Client: The target is subunit II of a bacterial cytochrome c oxidase: MKRRAFLALLVASAAWADEPAPRVIPISARKFEFSPAELELKLGEPVVLELTTEDVHMGFDAPALGLHADILPGRVARVPFTPDKPGSFEFACDVFCGSGHEEMSGVIKVRS

The starting design is a nanobody: EVQLVESGGGLVQAGGSLRLSCVASGITISNNIMAWYRQPPGNERDWVATIYGELTVYADSVKGRFTVSRDNAKNTLYLQMNSLEPEDTATYYCWDVTNKIWGQGTLVTVSS

A model of the two together, with the target as the first chain:
């Protein structure tokens, strides 16, 4: 009877609990802001960022989280992500979009 | 040395057509996100079109008139411009979005 109780308990609880539908978070980009510009997530919470642009080709870059996407007009860029560390992490537009481009940023806050 | 060199600009009558080329050297652009921008006299650079694999997207002002394409064997990005209008007068730049590299530009003048 070695390992039987261990396997049954872990498989039942872990496997089922690890498949909830991710939270969808829409973020729209326009010259020269993201909306929302601040997100609050929980550590281990699976999400999908749904990125759109209202005007031109935009970027989304959160290097500390390893997240990157190009946001093309008429499309939704979907970025699945499960936060694995707590903190505040900046994101920014990394595609040239005009004179306000360098100030186009936001923050992802991940709470324990 | 990595370079993007645009050509094919010139003077054209309204309603006319031009094809711009952007030849890449020092990099291979086949897997890169590539874009065309334009800078009208006295204005900022504006996004025109993006190509990403088989996907193409366009600014509203050029949809139906402009076509972006690439020839991977020639390491060349193209912009076919039809039904040109005086408002299309600009210096046109290719942009390697992946590597953040601008071309030097080619002037297009559309006369009425």
């Amino acid at each position: 009877m070695k390992r039987r109780a261990f396997l049954a308990l872990l498989v039942a609880s872990a496997a089922w609990a690890d498949e909830p539908a991710p939270r969808v978070i829409p973020i729209s980009a326009r010259k020269f802001e993201f909306s929302p510009a601040e997100l609050e997530l929980k550590l281990g919470e699976p999400v999908v960022l749904e990125l759109t642009t209202e005007d031109v080709h935009m970027g989304f870059d959160a290097p500390a989280l390893g997240l990157h996407a190009d946001i093309l007009p008429g499309r939704v860029a979907r970025v699945p992500f499960t936060p694995d560390k707590p903190g505040s992490f900046e994101f920014a537009c990394d595609v040239f979009c005009g004179s306000g481009h360098e100030e186009m940023s936001g923050v992802i806050k991940v709470r324990s | 040395e990595v370079q993007l060199v645009e050509s094919g600009g010139g003077l054209v009558q309204a309603g006319g057509s031009l094809r711009l080329s952007c030849v890449a050297s020092g990099i291979t652009i086949s897997n890169n996100i590539m874009a065309w921008y334009r800078q009208p006299p006295g204005n900022e650079r504006d996004w025109v079109a993006t190509i990403y694999g088989e996907l193409t997207v366009y600014a509203d002002s050029v949809k139906g008139r402009f076509t972006v394409s690439r020839d991977n064997a020639k390491n060349t990005l193209y912009l076919q411009m039809n039904s040109l209008e005086p408002e299309d007068t600009a210096t046109y730049y290719c942009w390697d979005v992946t590597n953040k590299i601008w071309g030097q530009g080619t002037l297009v003048t559309v006369s009425s």

How does it sit?

Consultant: The structures and binding outcomes here are all computed, not measured, and numbering runs sequentially along each chain. The binder's framework does much of the touching: W47 lies against target V56, H57 and P73, while Y37 and W102 meet target F96. In CDR1, I33 rests on target D70. In CDR2, T50 hydrogen-bonds to target H57, L55 and V57 meet target L72, and L55 also reaches target R75. In CDR3, V97 touches target H57, and K100 hydrogen-bonds to the backbone of target D94.

Client: Does the swap I33V reduce the binder's hold on the target?

Consultant: No, the predicted hold becomes firmer, making this the current lead. Valine, one carbon smaller, still touches target D70, and binder Y52 now reaches target D70 and L72. The trimming may let that ring settle closer.

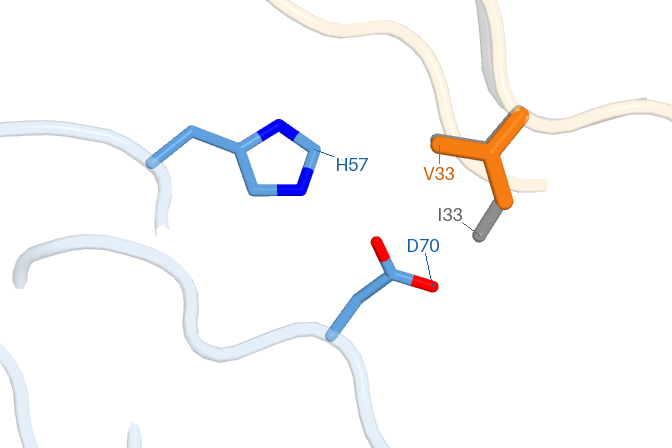
I33V is shown by target H57 and D70, with the old side chain gray, the new one orange and target residues blue. Dashes in these pictures mark polar contacts in a single prediction; a bond that most other predictions lack is treated as absent in the text.

Client: Would you class L55Y as affinity-enhancing, affinity-reducing or neutral?

Consultant: Strongly affinity-reducing, by prediction. Tyrosine keeps leucine's contacts with target L72 and R75 and hydrogen-bonds to the backbone of target P73. But binder V57 shifts from target L72 to P73, binder Y52 leaves target D70, and binder Y37 leaves target F96. In these surroundings, the ring seems to displace its neighbours.

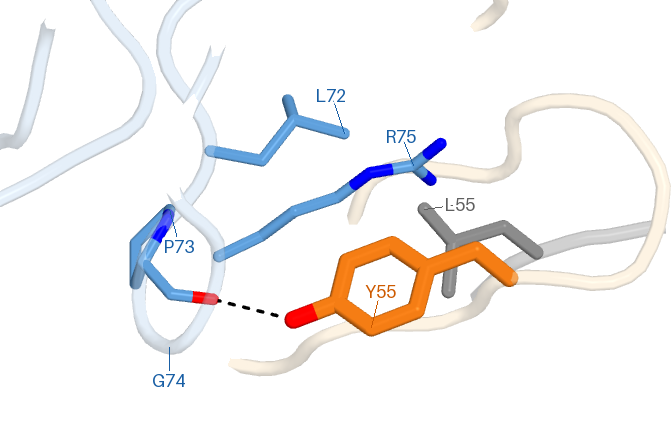
L55Y is shown with target L72, P73, G74 and R75.

Client: Assume V57Y is introduced. Is binding predicted to drop?

Consultant: Yes, it's predicted to drop. Like valine, tyrosine touches target L72, but it also extends to target R75, which binder L55 loses. The two may compete for one patch.

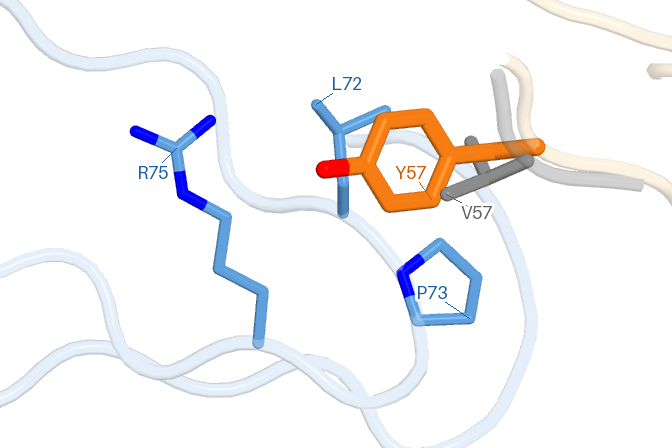
V57Y is shown with target L72, P73 and R75.

Client: How would binding shift with V97P?

Consultant: It is expected to weaken sharply. Valine sits against target H57 and V95, whereas proline only grazes them and target D70. Binder Y52 loses target D70 too. Proline's constrained backbone may bend CDR3 unfavourably.

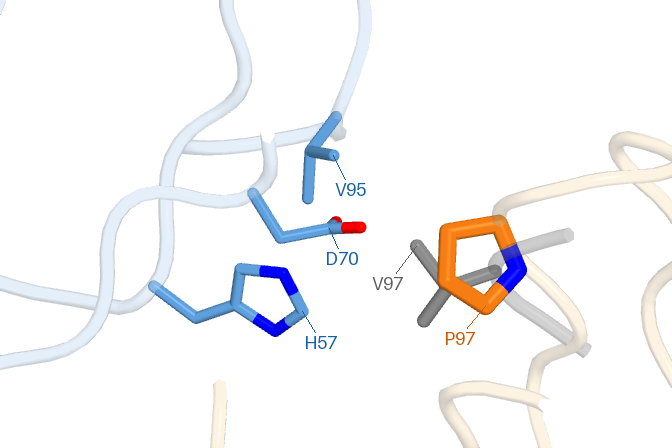
V97P is shown with target H57, D70 and V95.

Client: Following T50L, how does the binder compare with the current lead?

Consultant: It is predicted to bind far worse, with no reliable placement on the target. Threonine hydrogen-bonds to target H57 and touches target L72. Leucine lacks the hydroxyl and probably needs more room than this spot offers.

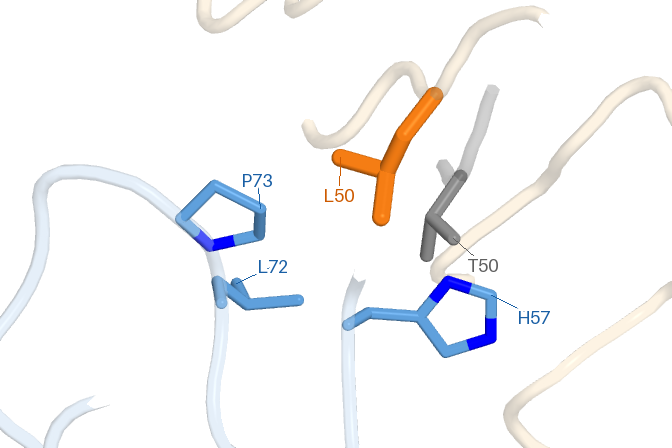
T50L is shown with target H57, L72 and P73.

Client: Is complex formation favoured or disfavoured by V33K/V57F?

Consultant: Heavily disfavoured in the prediction, which settles on no clear arrangement. The two valines touch target D70 and L72 respectively. Both replacements are bulkier, but this trial cannot separate their effects.

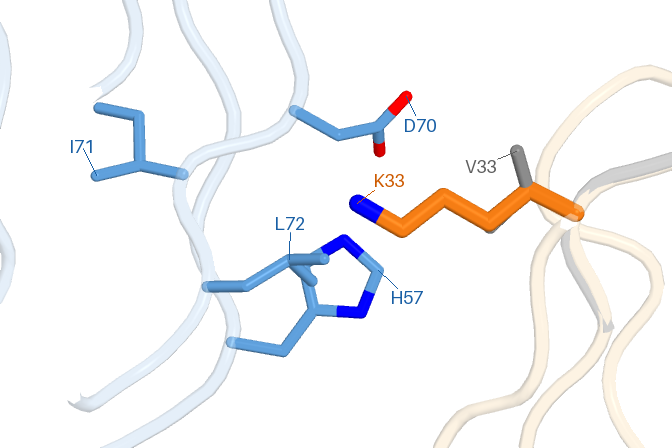
V33K, laid onto the earlier design's pose, is shown with target H57, D70, I71 and L72.

Client: Does T50Q loosen the hold?

Consultant: Yes, the predicted hold is greatly reduced, and the docking is uncertain. Glutamine can form hydrogen bonds, so polarity alone seems insufficient. Pairing with target H57 probably takes a short side chain.

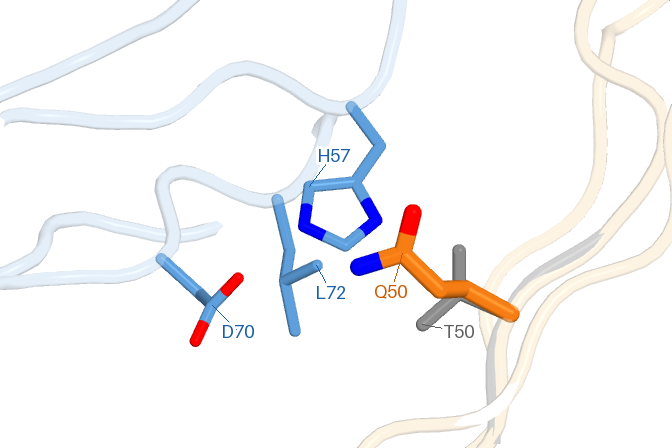
T50Q, laid onto the earlier design's pose, is shown with target H57, D70 and L72.

Client: How would you classify Y52D/V97S?

Consultant: Affinity-enhancing, by prediction, and it becomes the current lead. Binder position 52 gives up touching target D70 and L72 for a salt bridge with target R75. Position 97 trades nonpolar contact with target H57 and V95 for a hydrogen bond to target D70. These complementary pairings apparently outweigh losses elsewhere: binder Y37, E44 and V57 part from target F96, S99 and L72 respectively. Neither swap can be credited alone.

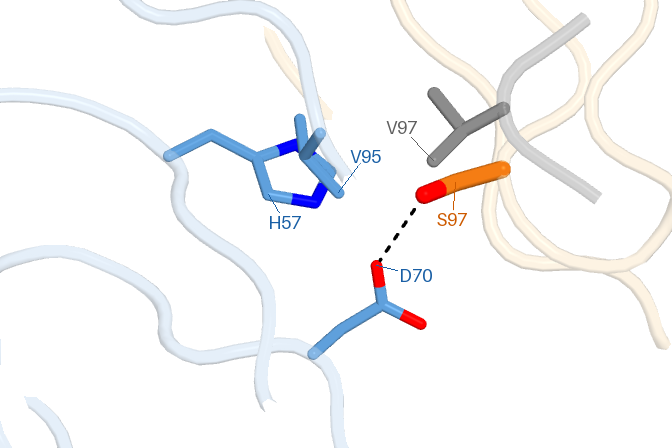
V97S is shown with target H57, D70 and V95.

Client: With D52G/L55R/W95I, is binding predicted to drop?

Consultant: Yes, steeply, and no dependable complex emerges. Glycine removes the salt bridge to target R75, while arginine puts a like charge where leucine touches that same residue. Either could hurt. Binder W95 only brushes target D94 and V95, and its share is unclear.

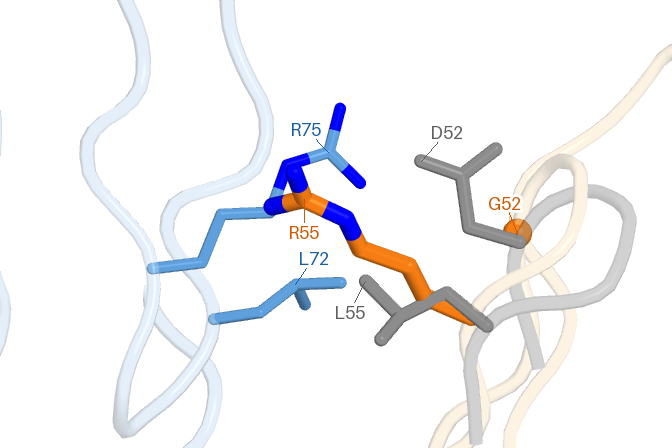
L55R and D52G, laid onto the earlier design's pose, are shown with target L72 and R75.

Client: What shift would V33Y/T50S/W95Y bring?

Consultant: Binding is expected to weaken greatly. Binder Y33 keeps target D70 and adds L72. Binder S50 keeps the hydrogen bond to target H57 but loses threonine's snug contact with it and with target L72. Binder Y95 stays as peripheral as tryptophan. The contacts don't explain so large a fall.

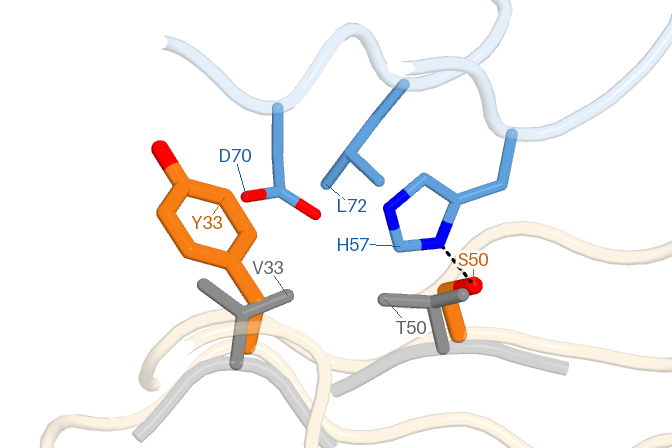
T50S and V33Y are shown with target H57, D70 and L72.

Client: How does T50S/L55I/S97H compare with the current lead?

Consultant: It is predicted to bind far worse. Binder S50 again keeps only its hydrogen bond, I55 still meets target R75, and V57 regains target L72. Binder H97 retains the bond to target D70 while pressing against it and target D94 and V95. Crowding there is possible, though no swap is isolated.

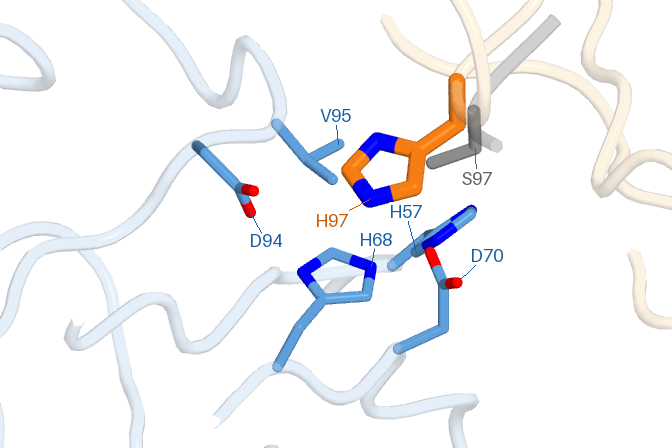
S97H is shown with target H57, H68, D70, D94 and V95.

Client: Is complex formation favoured by V33I/T50S/L55Y?

Consultant: Favoured, in the prediction, so this is now the current lead. Binder I33 still touches target D70, and S50 keeps the bond to target H57. Where leucine meets only target R75, binder Y55 also covers target L72 and hydrogen-bonds to the backbone of target P73. Binder D52 nestles against target R75, V57 reaches target P73, and E44 regains its bond to target S99.

L55Y alone is predicted to do badly earlier, so context matters. The smaller residues now at binder positions 50 and 52 may make room for the ring.

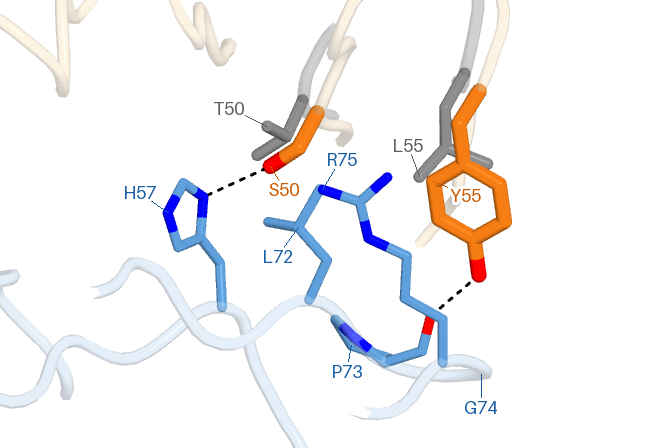
L55Y and T50S are shown with target H57, L72, P73, G74 and R75.

Client: Does I33H/S50W reduce the hold?

Consultant: Yes, drastically, according to the prediction, which cannot place the binder with confidence. Histidine puts a ring where isoleucine meets target D70, and tryptophan replaces the small hydroxyl partner of target H57. The latter fits the trouble with larger residues at binder position 50, but either could contribute.

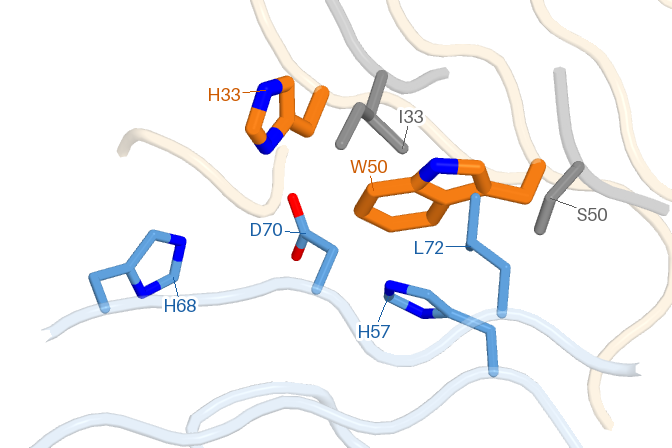
S50W and I33H are shown with target H57, H68, D70 and L72.

Client: Which class does S97I fall into?

Consultant: It is predicted to be strongly affinity-reducing. In the current lead, serine hydrogen-bonds to both target H57 and D70. Isoleucine merely leans on that histidine. Losing both bonds probably costs more than binder V57 recovers by touching target L72.

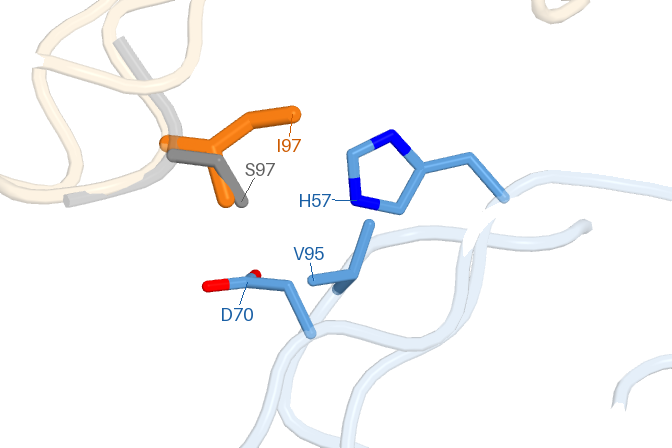
S97I is shown with target H57, D70 and V95.

Client: Assume A35N/Y55E/K100S. Is a drop predicted?

Consultant: Yes, a large one, with the binder's position unresolved. Glutamate removes the ring lying over target L72 and R75, and serine cannot keep lysine's salt bridge to target D94. Asparagine adds bulk where alanine skims target H57. Any of the three could matter.

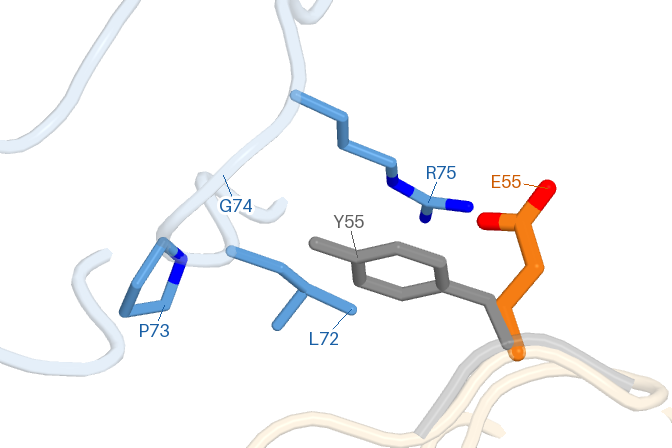
Y55E, laid onto the earlier design's pose, is shown with target L72, P73, G74 and R75.

Client: How would binding shift if the binder took on Y55K/V57P/S97Y?

Consultant: It is expected to weaken severely, and no convincing fit appears. Lysine brings positive charge near target R75, proline constrains the backbone beside target P73, and tyrosine puts a large ring where serine bonds to target H57 and D70. Their effects cannot be untangled.

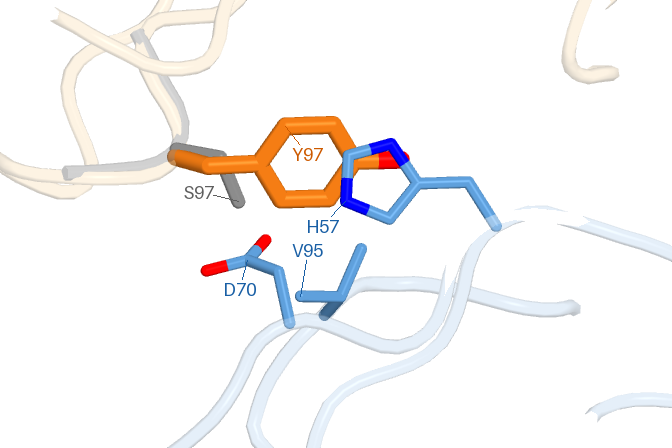
S97Y, laid onto the earlier design's pose, is shown with target H57, D70 and V95.

Client: Following S97R, how does the binder compare?

Consultant: It is predicted to bind worse than the current lead. Arginine forms salt bridges with target D70 and D94 and touches target H57 and V95. However, serine's bond to target H57 goes, binder K100 loses close contact with target D94, and binder E44 loses its bond to target S99. The charge suits these aspartates, but the length may unsettle neighbouring contacts.

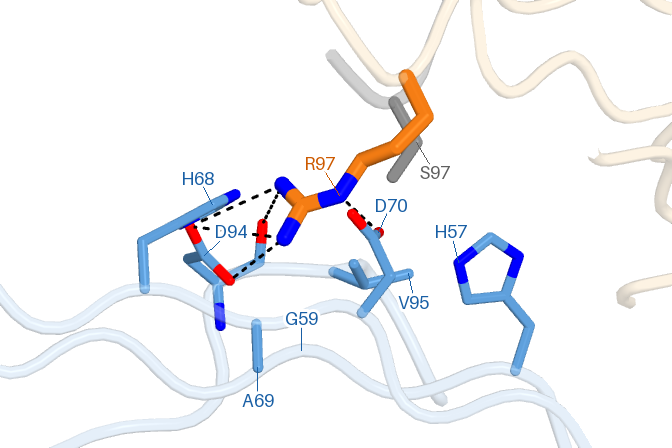
S97R is shown with target H57, G59, H68, A69, D70, D94 and V95.

Client: Is complex formation favoured or disfavoured by I33F/Y55E?

Consultant: Strongly disfavoured, by prediction, with no trustworthy docking. Phenylalanine adds bulk by target D70. Glutamate could in principle pair with target R75, but it sacrifices tyrosine's broad contact and may repel binder D52. Neither swap is tested alone.

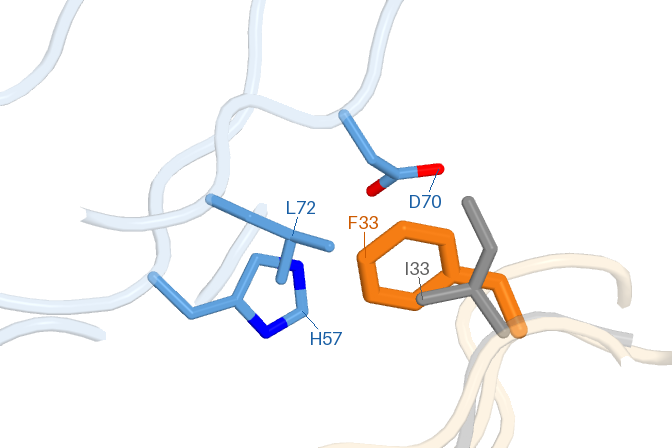
I33F is shown with target H57, D70 and L72.

Client: Does W95K reduce the hold?

Consultant: Yes, the predicted hold is reduced. Tryptophan brushes target D94 and V95, lysine brushes target V95 and F96, and binder E44 loses contact with target G98. Such faint contacts explain little; tryptophan may help support the binder's own shape.

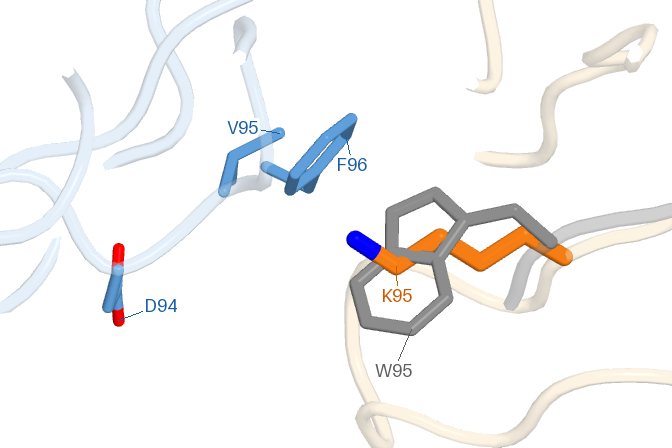
W95K is shown with target D94, V95 and F96.

Client: Which design comes out best overall?

Consultant: The one from the V33I/T50S/L55Y trial: EVQLVESGGGLVQAGGSLRLSCVASGITISNNIMAWYRQPPGNERDWVASIDGEYTVYADSVKGRFTVSRDNAKNTLYLQMNSLEPEDTATYYCWDSTNKIWGQGTLVTVSS

It differs from the start by T50S/Y52D/L55Y/V97S, with position 33 back at isoleucine. It is predicted to bind far better than the start, and its interface is modelled with confidence.

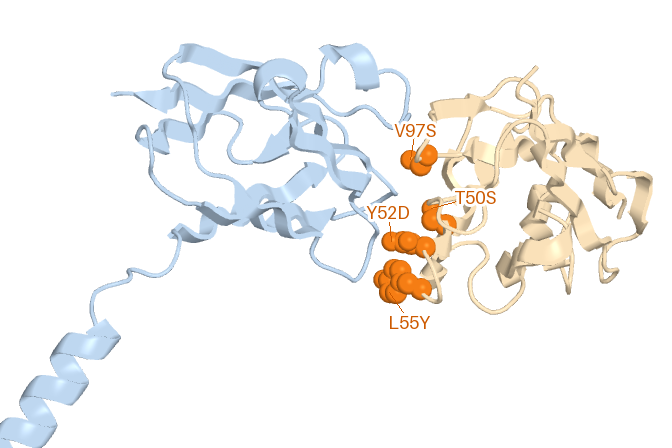
The whole final complex is shown with the target pale blue, the binder pale orange and side chains that differ from the start as orange spheres.

Client: What does this target want from a binder?

Consultant: The predictions favour small hydroxyl side chains facing target H57 and D70: serine or threonine at binder position 50, and serine at 97. By target R75, they favour aspartate at binder position 52, with tyrosine at 55 covering target L72 and bonding to the backbone of target P73, though tyrosine succeeds only alongside the other swaps. Valine or isoleucine suits binder position 33, and valine suits 57.

Around these, the best design keeps binder W47 against target V56, H57 and P73, R45 against target F96, E44 bonded to target S99, and K100 paired with target D94.

The predictions argue against larger residues at binder position 50, bulk or proline at 97, tyrosine at 57 and lysine at 95. Rings at 33 and charges at 55 also fare poorly, although only ever in combination with other swaps.